User: The target is an SseB protein N-terminal domain-containing protein from Eubacteriales, possibly just one domain of it: MNDHTHTDKTLQGNNKIESAIAALQQEPSQEMLAHVLTVIRRRMNEHGELIIAVDPSSAASGLQIQAIQTDDGRKWWAAFTSFDEELKGSGSVMSTFLTDMKQLFNSAITADNIQGIIINPWNRTIMLDKVLLRIILG

The starting binder is an antibody Fv: VH: QITLKESGPTLVKPTQTLTLTCTFSGFSRSTKFVADSWIRQPPGKALEWLASINSLGIMLYNPSLKSRLTVTKDTSKNQVVLTMTNMDPVDTATYYCARVVDGIIEYWGQGTLVTVSS VL: DIQMTQSPSSLSTSVGDRVTITCRASQDIRNYLAWYQQKPGKAPKLLIYDAKSLQSGVASRFSGSGSGTDFTFTISSLQPEDVATYFCQQDLTMLWTFGQGTKLEIK

Modelled complex:
Amino acid sequence: MNDHTHTDKTLQGNNKIESAIAALQQEPSQEMLAHVLTVIRRRMNEHGELIIAVDPSSAASGLQIQAIQTDDGRKWWAAFTSFDEELKGSGSVMSTFLTDMKQLFNSAITADNIQGIIINPWNRTIMLDKVLLRIILG
Amino acid sequence: QITLKESGPTLVKPTQTLTLTCTFSGFSRSTKFVADSWIRQPPGKALEWLASINSLGIMLYNPSLKSRLTVTKDTSKNQVVLTMTNMDPVDTATYYCARVVDGIIEYWGQGTLVTVSS
Amino acid sequence: DIQMTQSPSSLSTSVGDRVTITCRASQDIRNYLAWYQQKPGKAPKLLIYDAKSLQSGVASRFSGSGSGTDFTFTISSLQPEDVATYFCQQDLTMLWTFGQGTKLEIK
């Protein structure tokens, strides 16, 4: 049973990530990007989680994290700071899971067919390629 | 102030592929997250969202039409292009492009009527 | 998909009258609702976003209220230039859906 109104303690601090991304969106700069990465690292070190979605119709292939293709043909895993962010692009039935940020980031670095992770693809968006993920991981 | 203008054919035959181009002119605020969308309105009916593409190249499609739609952008030409395959008379509509700024549809094109008939 | 139902479908009233139009969502959309004005042959014009926030440059006689599933759009004193079709839009998701509209006319 998924309760999209439930406030999970591992998600509660993610509003800081959303606020940092919003500030970057308003005034893009290297300094604001560095701030977003710092906020994400802090959440990760606090054992923060992100929401991932999987298409249950792909069960034969194992767990398939929702991927998004950008207009340059590259693929990215999608992750969400809140259920509100996941809902923004929800046009089909997807199974959602909470996943540890550090585990997700390490998995993305080793995955061959993706460029990285897009956090919040529909609103408070940041694209974390593998270089940025390594920076976050330290 | 930016201006959006749709261009493309106004008459297509059933089964043909429609290609529409939205051209942006004027100054835009490059410091804000933006997305560009295609929305259509059949005569006398409600607006229907088709597809969007944002400044990062992330695309979103209306699930009921996804197999027929492609949205692309060419930032060097300030253009967003919609392709819709296998046109049918029920697709007759005015097609708008629109720009979303700060989560709201702030700018609309003038619209172009596309008629699909044999 | 989130269905948006407007009432009434048409309305005829006099200059100076208070106009009320309602919009109902098929599920809870919190405050993520916009109102638009559309004149014949023209693109829609955004009047209200987030259920009750007035867009810049829009006259103060226009207002919105409500949350959840039931929303109301009000013109406090109808003016001749307000003759148009008005419709709502849910913005809970990027998969926008729109009301069918209310045609407003002057008696």
């Amino acid at each position: 049973m998924n309760d999209h109104t439930h406030t999970d303690k591992t998600l509660q601090g993610n509003n800081k990530i959303e606020s940092a991304i919003a500030a970057l969106q308003q005034e893009p700069s290297q300094e604001m990007l560095a701030h977003v990465l710092t906020v994400i690292r802090r959440r990760m070190n606090e054992h923060g989680e992100l929401i991932i979605a999987v298409d249950p119709s792909s069960a034969a292939s194992g767990l398939q994290i929702q991927a998004i293709q950008t207009d340059d043909g590259r693929k990215w895993w999608a992750a969400f700071t809140s259920f509100d962010e996941e809902l923004k692009g929800s046009g089909s039935v997807m199974s959602t899971f909470l996943t540890d940020m550090k585990q997700l980031f390490n998995s993305a670095i080793t995955a061959d067919n993706i460029q990285g992770i897009i956090i919040n693809p529909w609103n408070r968006t940041i694209m974390l390629d593998k270089v940025l993920l390594r920076i976050i991981l330290g | 102030q930016i201006t959006l203008k749709e261009s493309g054919p106004t008459l297509v035959k059933p089964t043909q592929t429609l290609t529409l181009t939205c051209t942006f002119s004027g100054f835009s605020r490059s410091t804000k997250f933006v997305a560009d969308s295609w929305i259509r309105q059949p005569p006398g009916k409600a607006l229907e969202w088709l597809a969007s593409i944002n400044s990062l190249g992330i695309m979103l499609y209306n699930p009921s039409l996804k197999s027929r739609l492609t949205v692309t952008k060419d930032t060097s030409k300030n253009q967003v292009v919609l392709t819709m395959t296998n046109m049918d008379p029920v697709d007759t509509a005015t097609y708008y492009c629109a720009r979303v700024v700060d989560g709201i549809i702030e700018y609309w094109g003038q619209g172009t009527l596309v008629t699909v008939s044999s | 998909d989130i269905q948006m139902t407007q009432s009434p479908s048409s309305l005829s009233t006099s200059v100076g009258d208070r106009v009320t139009i309602t919009c109902r969502a098929s599920q809870d959309i919190r405050n993520y609702l916009a109102w638009y004005q559309q004149k014949p042959g023209k693109a829609p014009k955004l009047l209200i976003y987030d259920a009750k926030s007035l867009q810049s440059g829009v006259a103060s006689r226009f207002s919105g209220s409500g949350s959840g599933t039931d929303f109301t759009f009000t013109i406090s004193s109808l003016q001749p230039e307000d003759v148009a079709t008005y419709f709502c839009q849910q913005d809970l998701t990027m998969l926008w859906t729109f009301g069918q509209g209310t045609k407003l006319e002057i008696k």

Where is the site?

Expert: It spans target residues around Gln25, Ile68 to Asp71, Asp84 to Ser90 and Ile118 to Met127. Antibody residues carry H: or L: for heavy or light chain, numbered sequentially along each, and target residues have no prefix. All structures and outcomes here are computed, not measured.

User: Will the target be bound less tightly after changing H:leucine 56 to tyrosine?

Expert: No, it is predicted to be bound far more tightly. Both side chains lie against Thr125 and Met127, but the larger ring probably covers them better. H:Phe33 also gains a backbone hydrogen bond with Gln25. This mutant becomes the current lead.

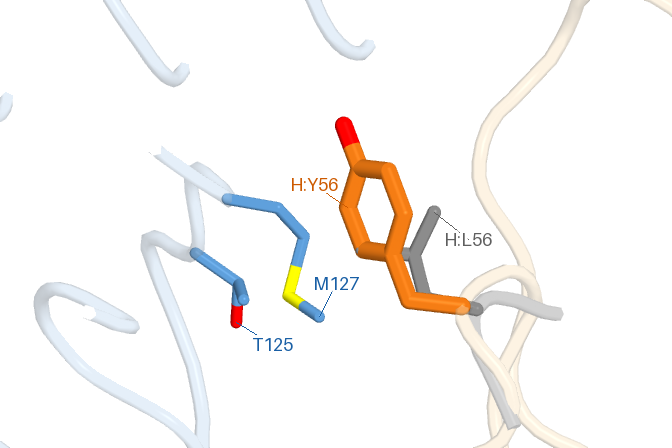
H:leucine 56 to tyrosine beside Thr125 and Met127, with the old side chain gray, the new orange and the target blue. Each close-up shows one of several predicted models, with close polar atoms joined by dashes; the text counts only contacts that most of the models share.

User: Does combining H:phenylalanine 33 to tyrosine, H:isoleucine 58 to valine and L:leucine 95 to phenylalanine favour or disfavour binding?

Expert: It favours predicted binding, and becomes the current lead. H:Val58 keeps Trp122 while trading Ile118 and Pro121 for Ile68, L:Phe95 extends along the loop to Gly91, and H:Tyr33 leaves Gln25 and Thr125. No single replacement can take the credit.

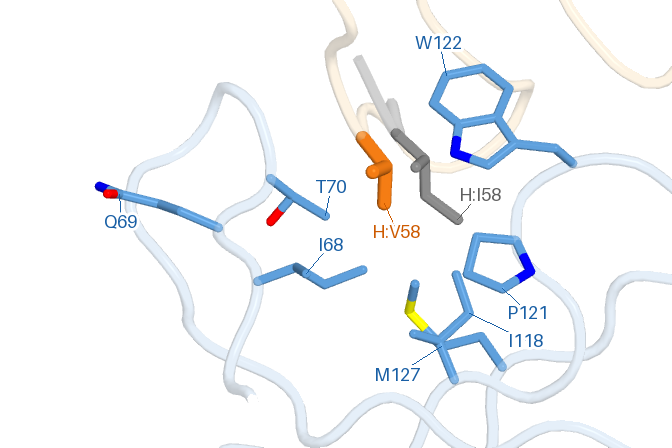
H:isoleucine 58 to valine, near Ile68, Ile118, Pro121 and Trp122.

User: Would H:threonine 31 to tyrosine with H:glycine 57 to asparagine hurt the binder's grip?

Expert: Yes, it would greatly weaken modelled binding. H:Tyr31 only grazes the target, while H:Asn57 keeps the backbone bond to Asp71 and adds a side chain against it. H:Lys32 and H:Val34 lose contacts, suggesting that added bulk displaces their loop.

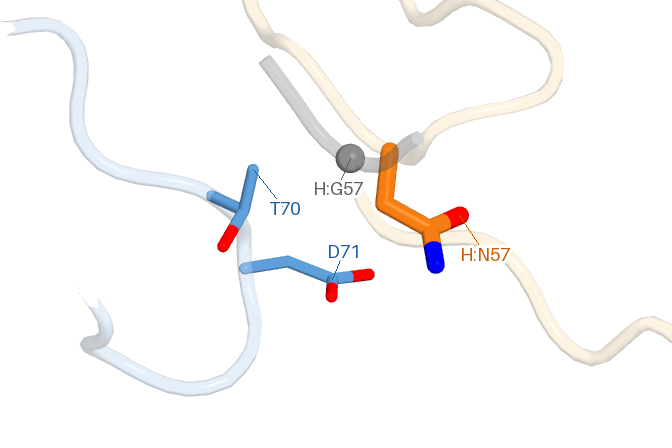
H:glycine 57 to asparagine, beside Thr70 and Asp71.

User: Will binding be looser after H:threonine 31 to arginine, H:aspartate 102 to serine and L:methionine 94 to leucine?

Expert: Yes, it is predicted to be looser. H:Arg31 reaches Gln26, but H:Ser102 loses the salt bridge to Arg124, and L:Leu94 no longer rests against Lys88, though their backbone bond survives. Either loss could contribute.

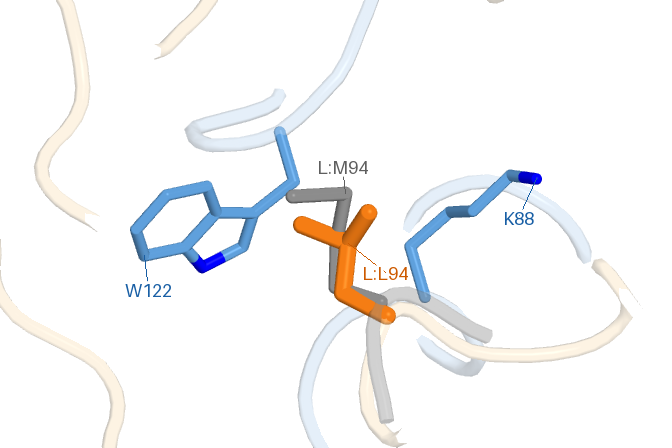
L:methionine 94 to leucine, with Lys88 and Trp122.

User: Comment on whether reverting H:tyrosine 56 to leucine favours or disfavours binding.

Expert: It strongly disfavours computed binding. Leucine still meets Thr125 and Met127 but misses Ile118, which tyrosine reaches in the current lead. This patch again seems to suit a large ring.

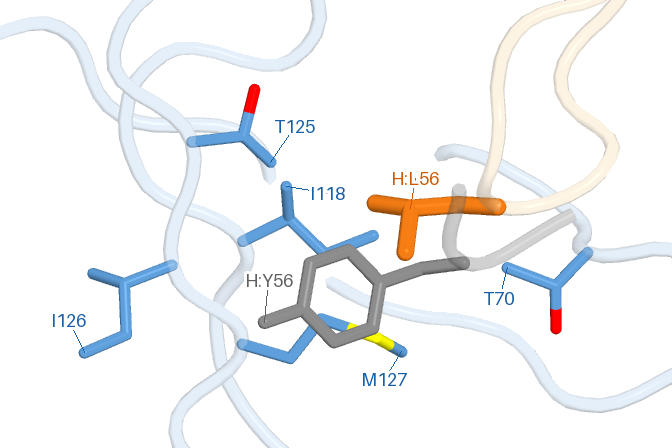
H:tyrosine 56 to leucine, near Ile118, Thr125 and Met127.

User: Would the H:lysine 32 to phenylalanine mutant hurt the grip?

Expert: Yes, a weaker grip is expected. Phenylalanine keeps Gln25 and Pro28, adding Leu24 and a backbone bond to Gln25. However, H:Val34 leaves Trp122 and Asn123, and H:Tyr56 leaves Ile118, so the local gain may cost a better fit elsewhere.

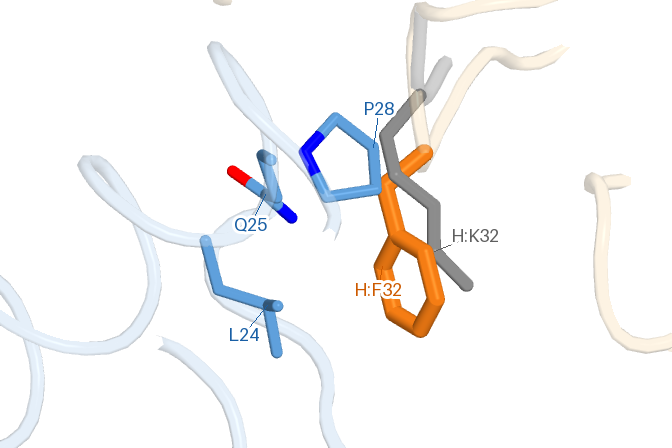
H:lysine 32 to phenylalanine, beside Leu24, Gln25 and Pro28.

User: Will the target be held less tightly after H:threonine 31 to arginine and L:methionine 94 to arginine?

Expert: No, more tightly in the prediction, making this the current lead. L:Arg94 keeps the backbone bond with Lys88 and adds hydrogen bonds to Asn123 and the Trp122 backbone, plausibly outweighing repulsion from Lys88. H:Tyr33 now meets Trp122 and Asn123, and H:Tyr56 hydrogen bonds to Gln25. H:Arg31 makes little contact, though its effect is not isolated.

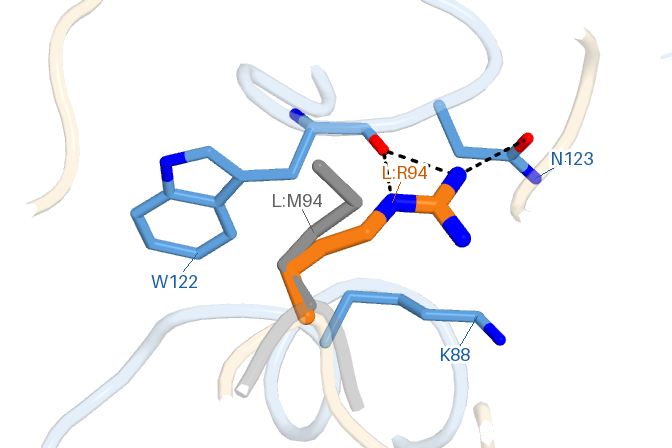
L:methionine 94 to arginine, with Lys88, Trp122 and Asn123.

User: Does L:leucine 92 to asparagine favour or disfavour binding?

Expert: It disfavours predicted binding. Leucine sits against Leu87, whereas polar asparagine only brushes it, probably giving up a useful hydrophobic contact.

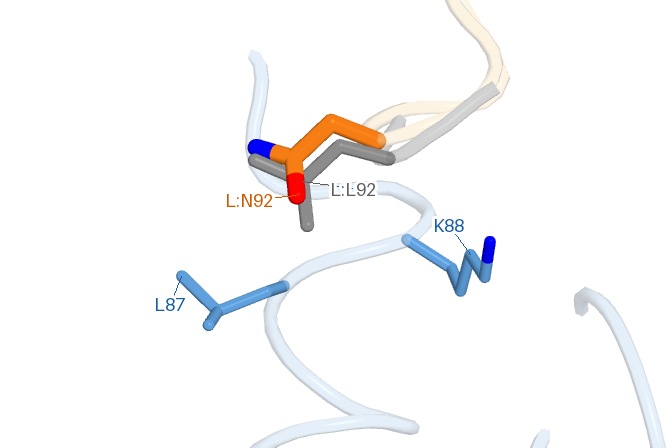
L:leucine 92 to asparagine, beside Leu87 and Lys88.

User: Would H:serine 30 to threonine, H:arginine 31 to glutamine and H:glycine 57 to leucine hurt the grip?

Expert: Yes, modelled binding weakens greatly. The first two positions had little contact to lose. H:Leu57 keeps the backbone bond and leans on Asp71, as asparagine did, while H:Tyr33 loses its contacts and H:Tyr56 its Gln25 bond. A side chain at H:57 may be hard to accommodate.

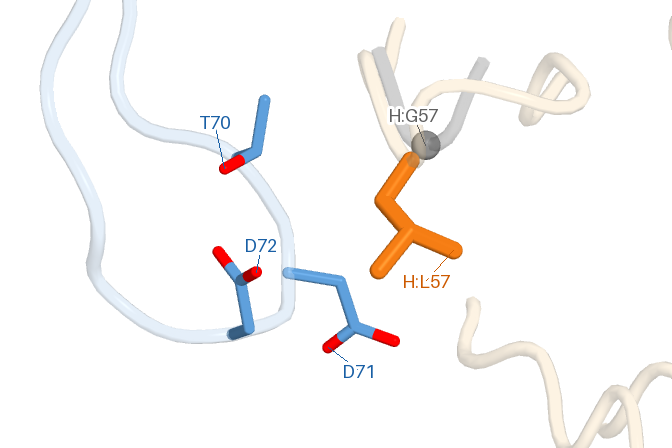
H:glycine 57 to leucine, near Thr70, Asp71 and Asp72.

User: Will the target be bound less tightly after H:serine 30 to threonine alone?

Expert: No, about equally tightly by prediction, so the current lead stays. Only faint contact with Gln26 and Glu27 disappears. That points to the other replacements as the previous mutant's problem.

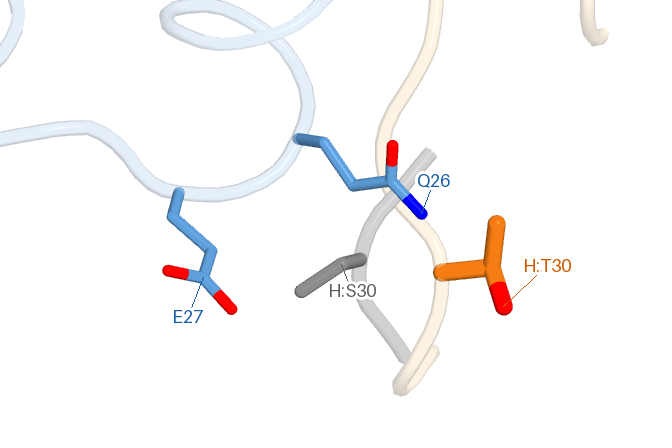
H:serine 30 to threonine, near Gln26 and Glu27.

User: Comment on how H:leucine 60 to isoleucine, L:tyrosine 32 to phenylalanine and L:threonine 93 to alanine affect binding.

Expert: Together they strongly disfavour computed binding. H:Ile60 keeps Trp122 and adds Gly89, and the other two remain peripheral, which explains little. The cost may be indirect, since H:Asp102 loses its Arg124 salt bridge and L:Arg94 its Asn123 bond.

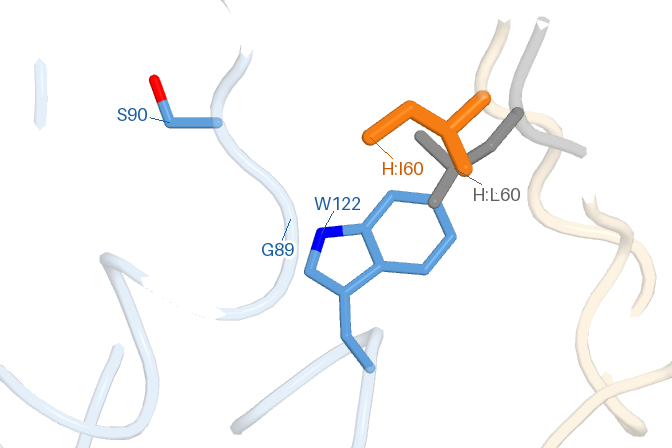
H:leucine 60 to isoleucine, with Gly89, Ser90 and Trp122.

User: Would H:serine 30 to asparagine, L:threonine 93 to glutamate and L:phenylalanine 95 to glutamine hurt the grip?

Expert: Yes, a much weaker grip is predicted. The first two positions stay marginal, while L:Gln95 gives up the ring's contact with Gly89. A flat ring may suit that glycine-rich loop better, although heavy-chain contacts with Trp122, Asp71 and Gln25 also go.

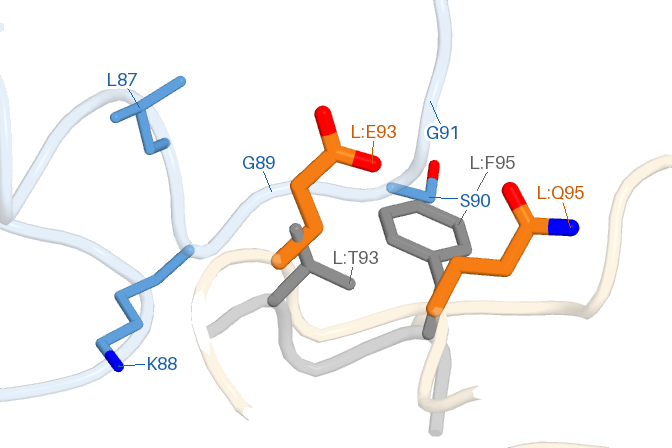
L:threonine 93 to glutamate and L:phenylalanine 95 to glutamine, along Leu87 to Gly91.

User: Will binding be looser after H:tyrosine 33 to asparagine, H:tyrosine 56 to aspartate and L:aspartate 91 to arginine?

Expert: Yes, it is expected to be far looser. The mutant cannot be placed reliably, so its contacts are unknown. Likely causes are the removal of interface rings and a positive charge where L:Asp91 paired with Lys88.

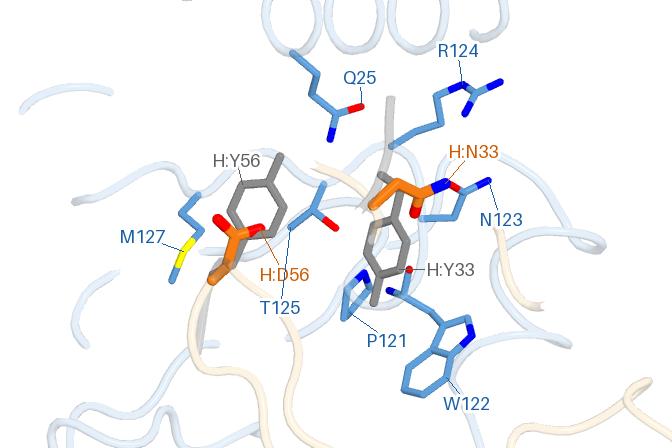
H:tyrosine 33 to asparagine and H:tyrosine 56 to aspartate, with Gln25, Trp122, Asn123, Thr125 and Met127.

User: Does L:leucine 92 to glutamate favour or disfavour binding?

Expert: It disfavours modelled binding. Glutamate only skims Leu87 and forms no salt bridge with Lys88, while H:Tyr33 and H:Tyr56 lose contacts. As with asparagine, a polar group seems a poor partner for Leu87.

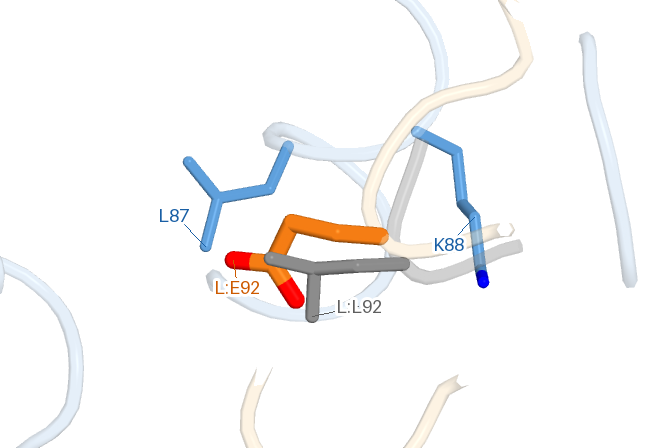
L:leucine 92 to glutamate, beside Leu87 and Lys88.

User: Would H:tyrosine 33 to phenylalanine with L:phenylalanine 95 to proline hurt the grip?

Expert: Yes, it would weaken predicted binding. Both positions lose steady contact, the antibody shifts, and L:Arg94 loses its backbone bond with Lys88. Proline may distort that loop, but the missing hydroxyl could also matter.

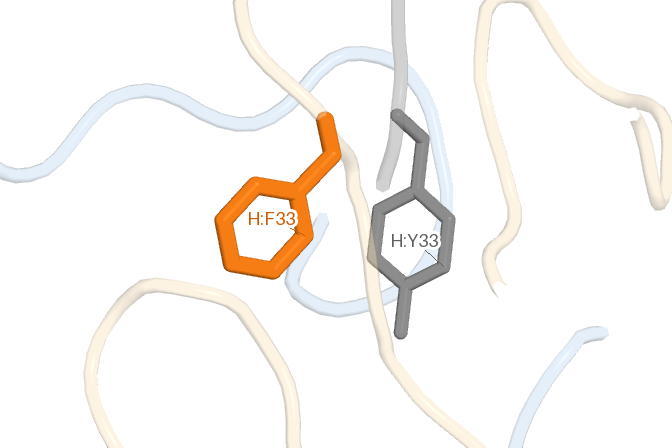
H:tyrosine 33 to phenylalanine, with the old binder laid onto the new pose and no target residue close enough to draw.

User: Will the target be held less tightly after H:lysine 32 to glycine?

Expert: No, about equally tightly as computed, and the current lead stays. Contact with Gln26 gives way to a backbone bond with Gln25, while H:Arg31 gains hydrogen bonds to Gln26, perhaps compensating.

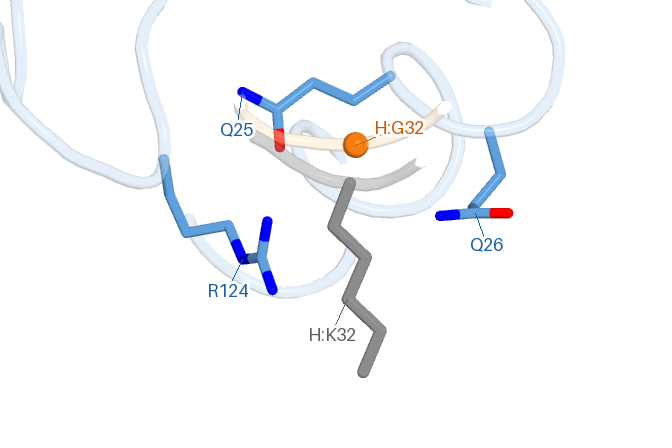
H:lysine 32 to glycine, near Gln25, Gln26 and Arg124.

User: Comment on whether H:tyrosine 33 to histidine with L:leucine 92 to tyrosine favours or disfavours binding.

Expert: It strongly disfavours predicted binding. L:Tyr92 still meets Leu87, but H:His33 leaves Trp122 and Asn123. Other residues close in on Trp122, yet H:Tyr56 loses its Gln25 bond and L:Arg94 its Asn123 bond. Either replacement could be responsible.

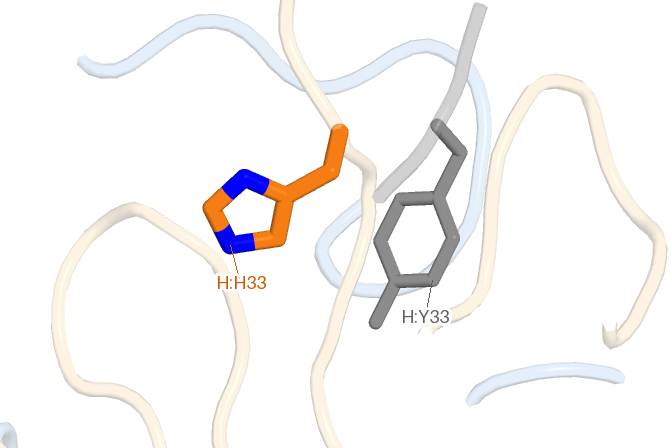
H:tyrosine 33 to histidine, with the old binder laid onto the new pose and no target residue close enough to draw.

User: Which design is best overall?

Expert: The current lead, which is predicted to bind far better than the start and has a confidently modelled interface. It carries H:Arg31, H:Tyr33, H:Tyr56, H:Val58, L:Arg94 and L:Phe95: VH: QITLKESGPTLVKPTQTLTLTCTFSGFSRSRKYVADSWIRQPPGKALEWLASINSYGVMLYNPSLKSRLTVTKDTSKNQVVLTMTNMDPVDTATYYCARVVDGIIEYWGQGTLVTVSS VL: DIQMTQSPSSLSTSVGDRVTITCRASQDIRNYLAWYQQKPGKAPKLLIYDAKSLQSGVASRFSGSGSGTDFTFTISSLQPEDVATYFCQQDLTRFWTFGQGTKLEIK

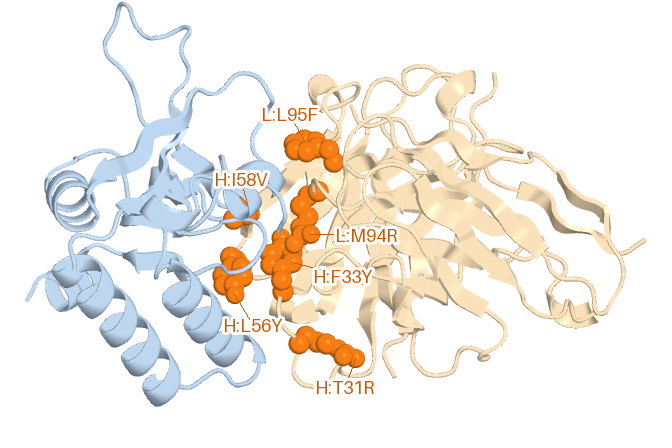
The final complex, target pale blue and binder pale orange, with side chains that differ from the start as orange spheres.

User: What does this target want from a binder?

Expert: The predictions most clearly favour tyrosine at H:56, over Thr125 and Met127, and hydrophobic leucine at L:92, against Leu87. With less certainty, because the replacements came in groups, they favour tyrosine at H:33 and arginine at L:94 around Trp122 and Asn123, phenylalanine at L:95 against Gly89, and glycine at H:57 beside Asp71. The same caution applies to the aspartates at H:102 and L:91, which pair with Arg124 and Lys88.

Threonine at H:30 and glycine at H:32 appear tolerated. The predictions argue against shrinking H:56, placing asparagine or glutamate at L:92, putting phenylalanine at H:32 and, probably, adding a side chain at H:57.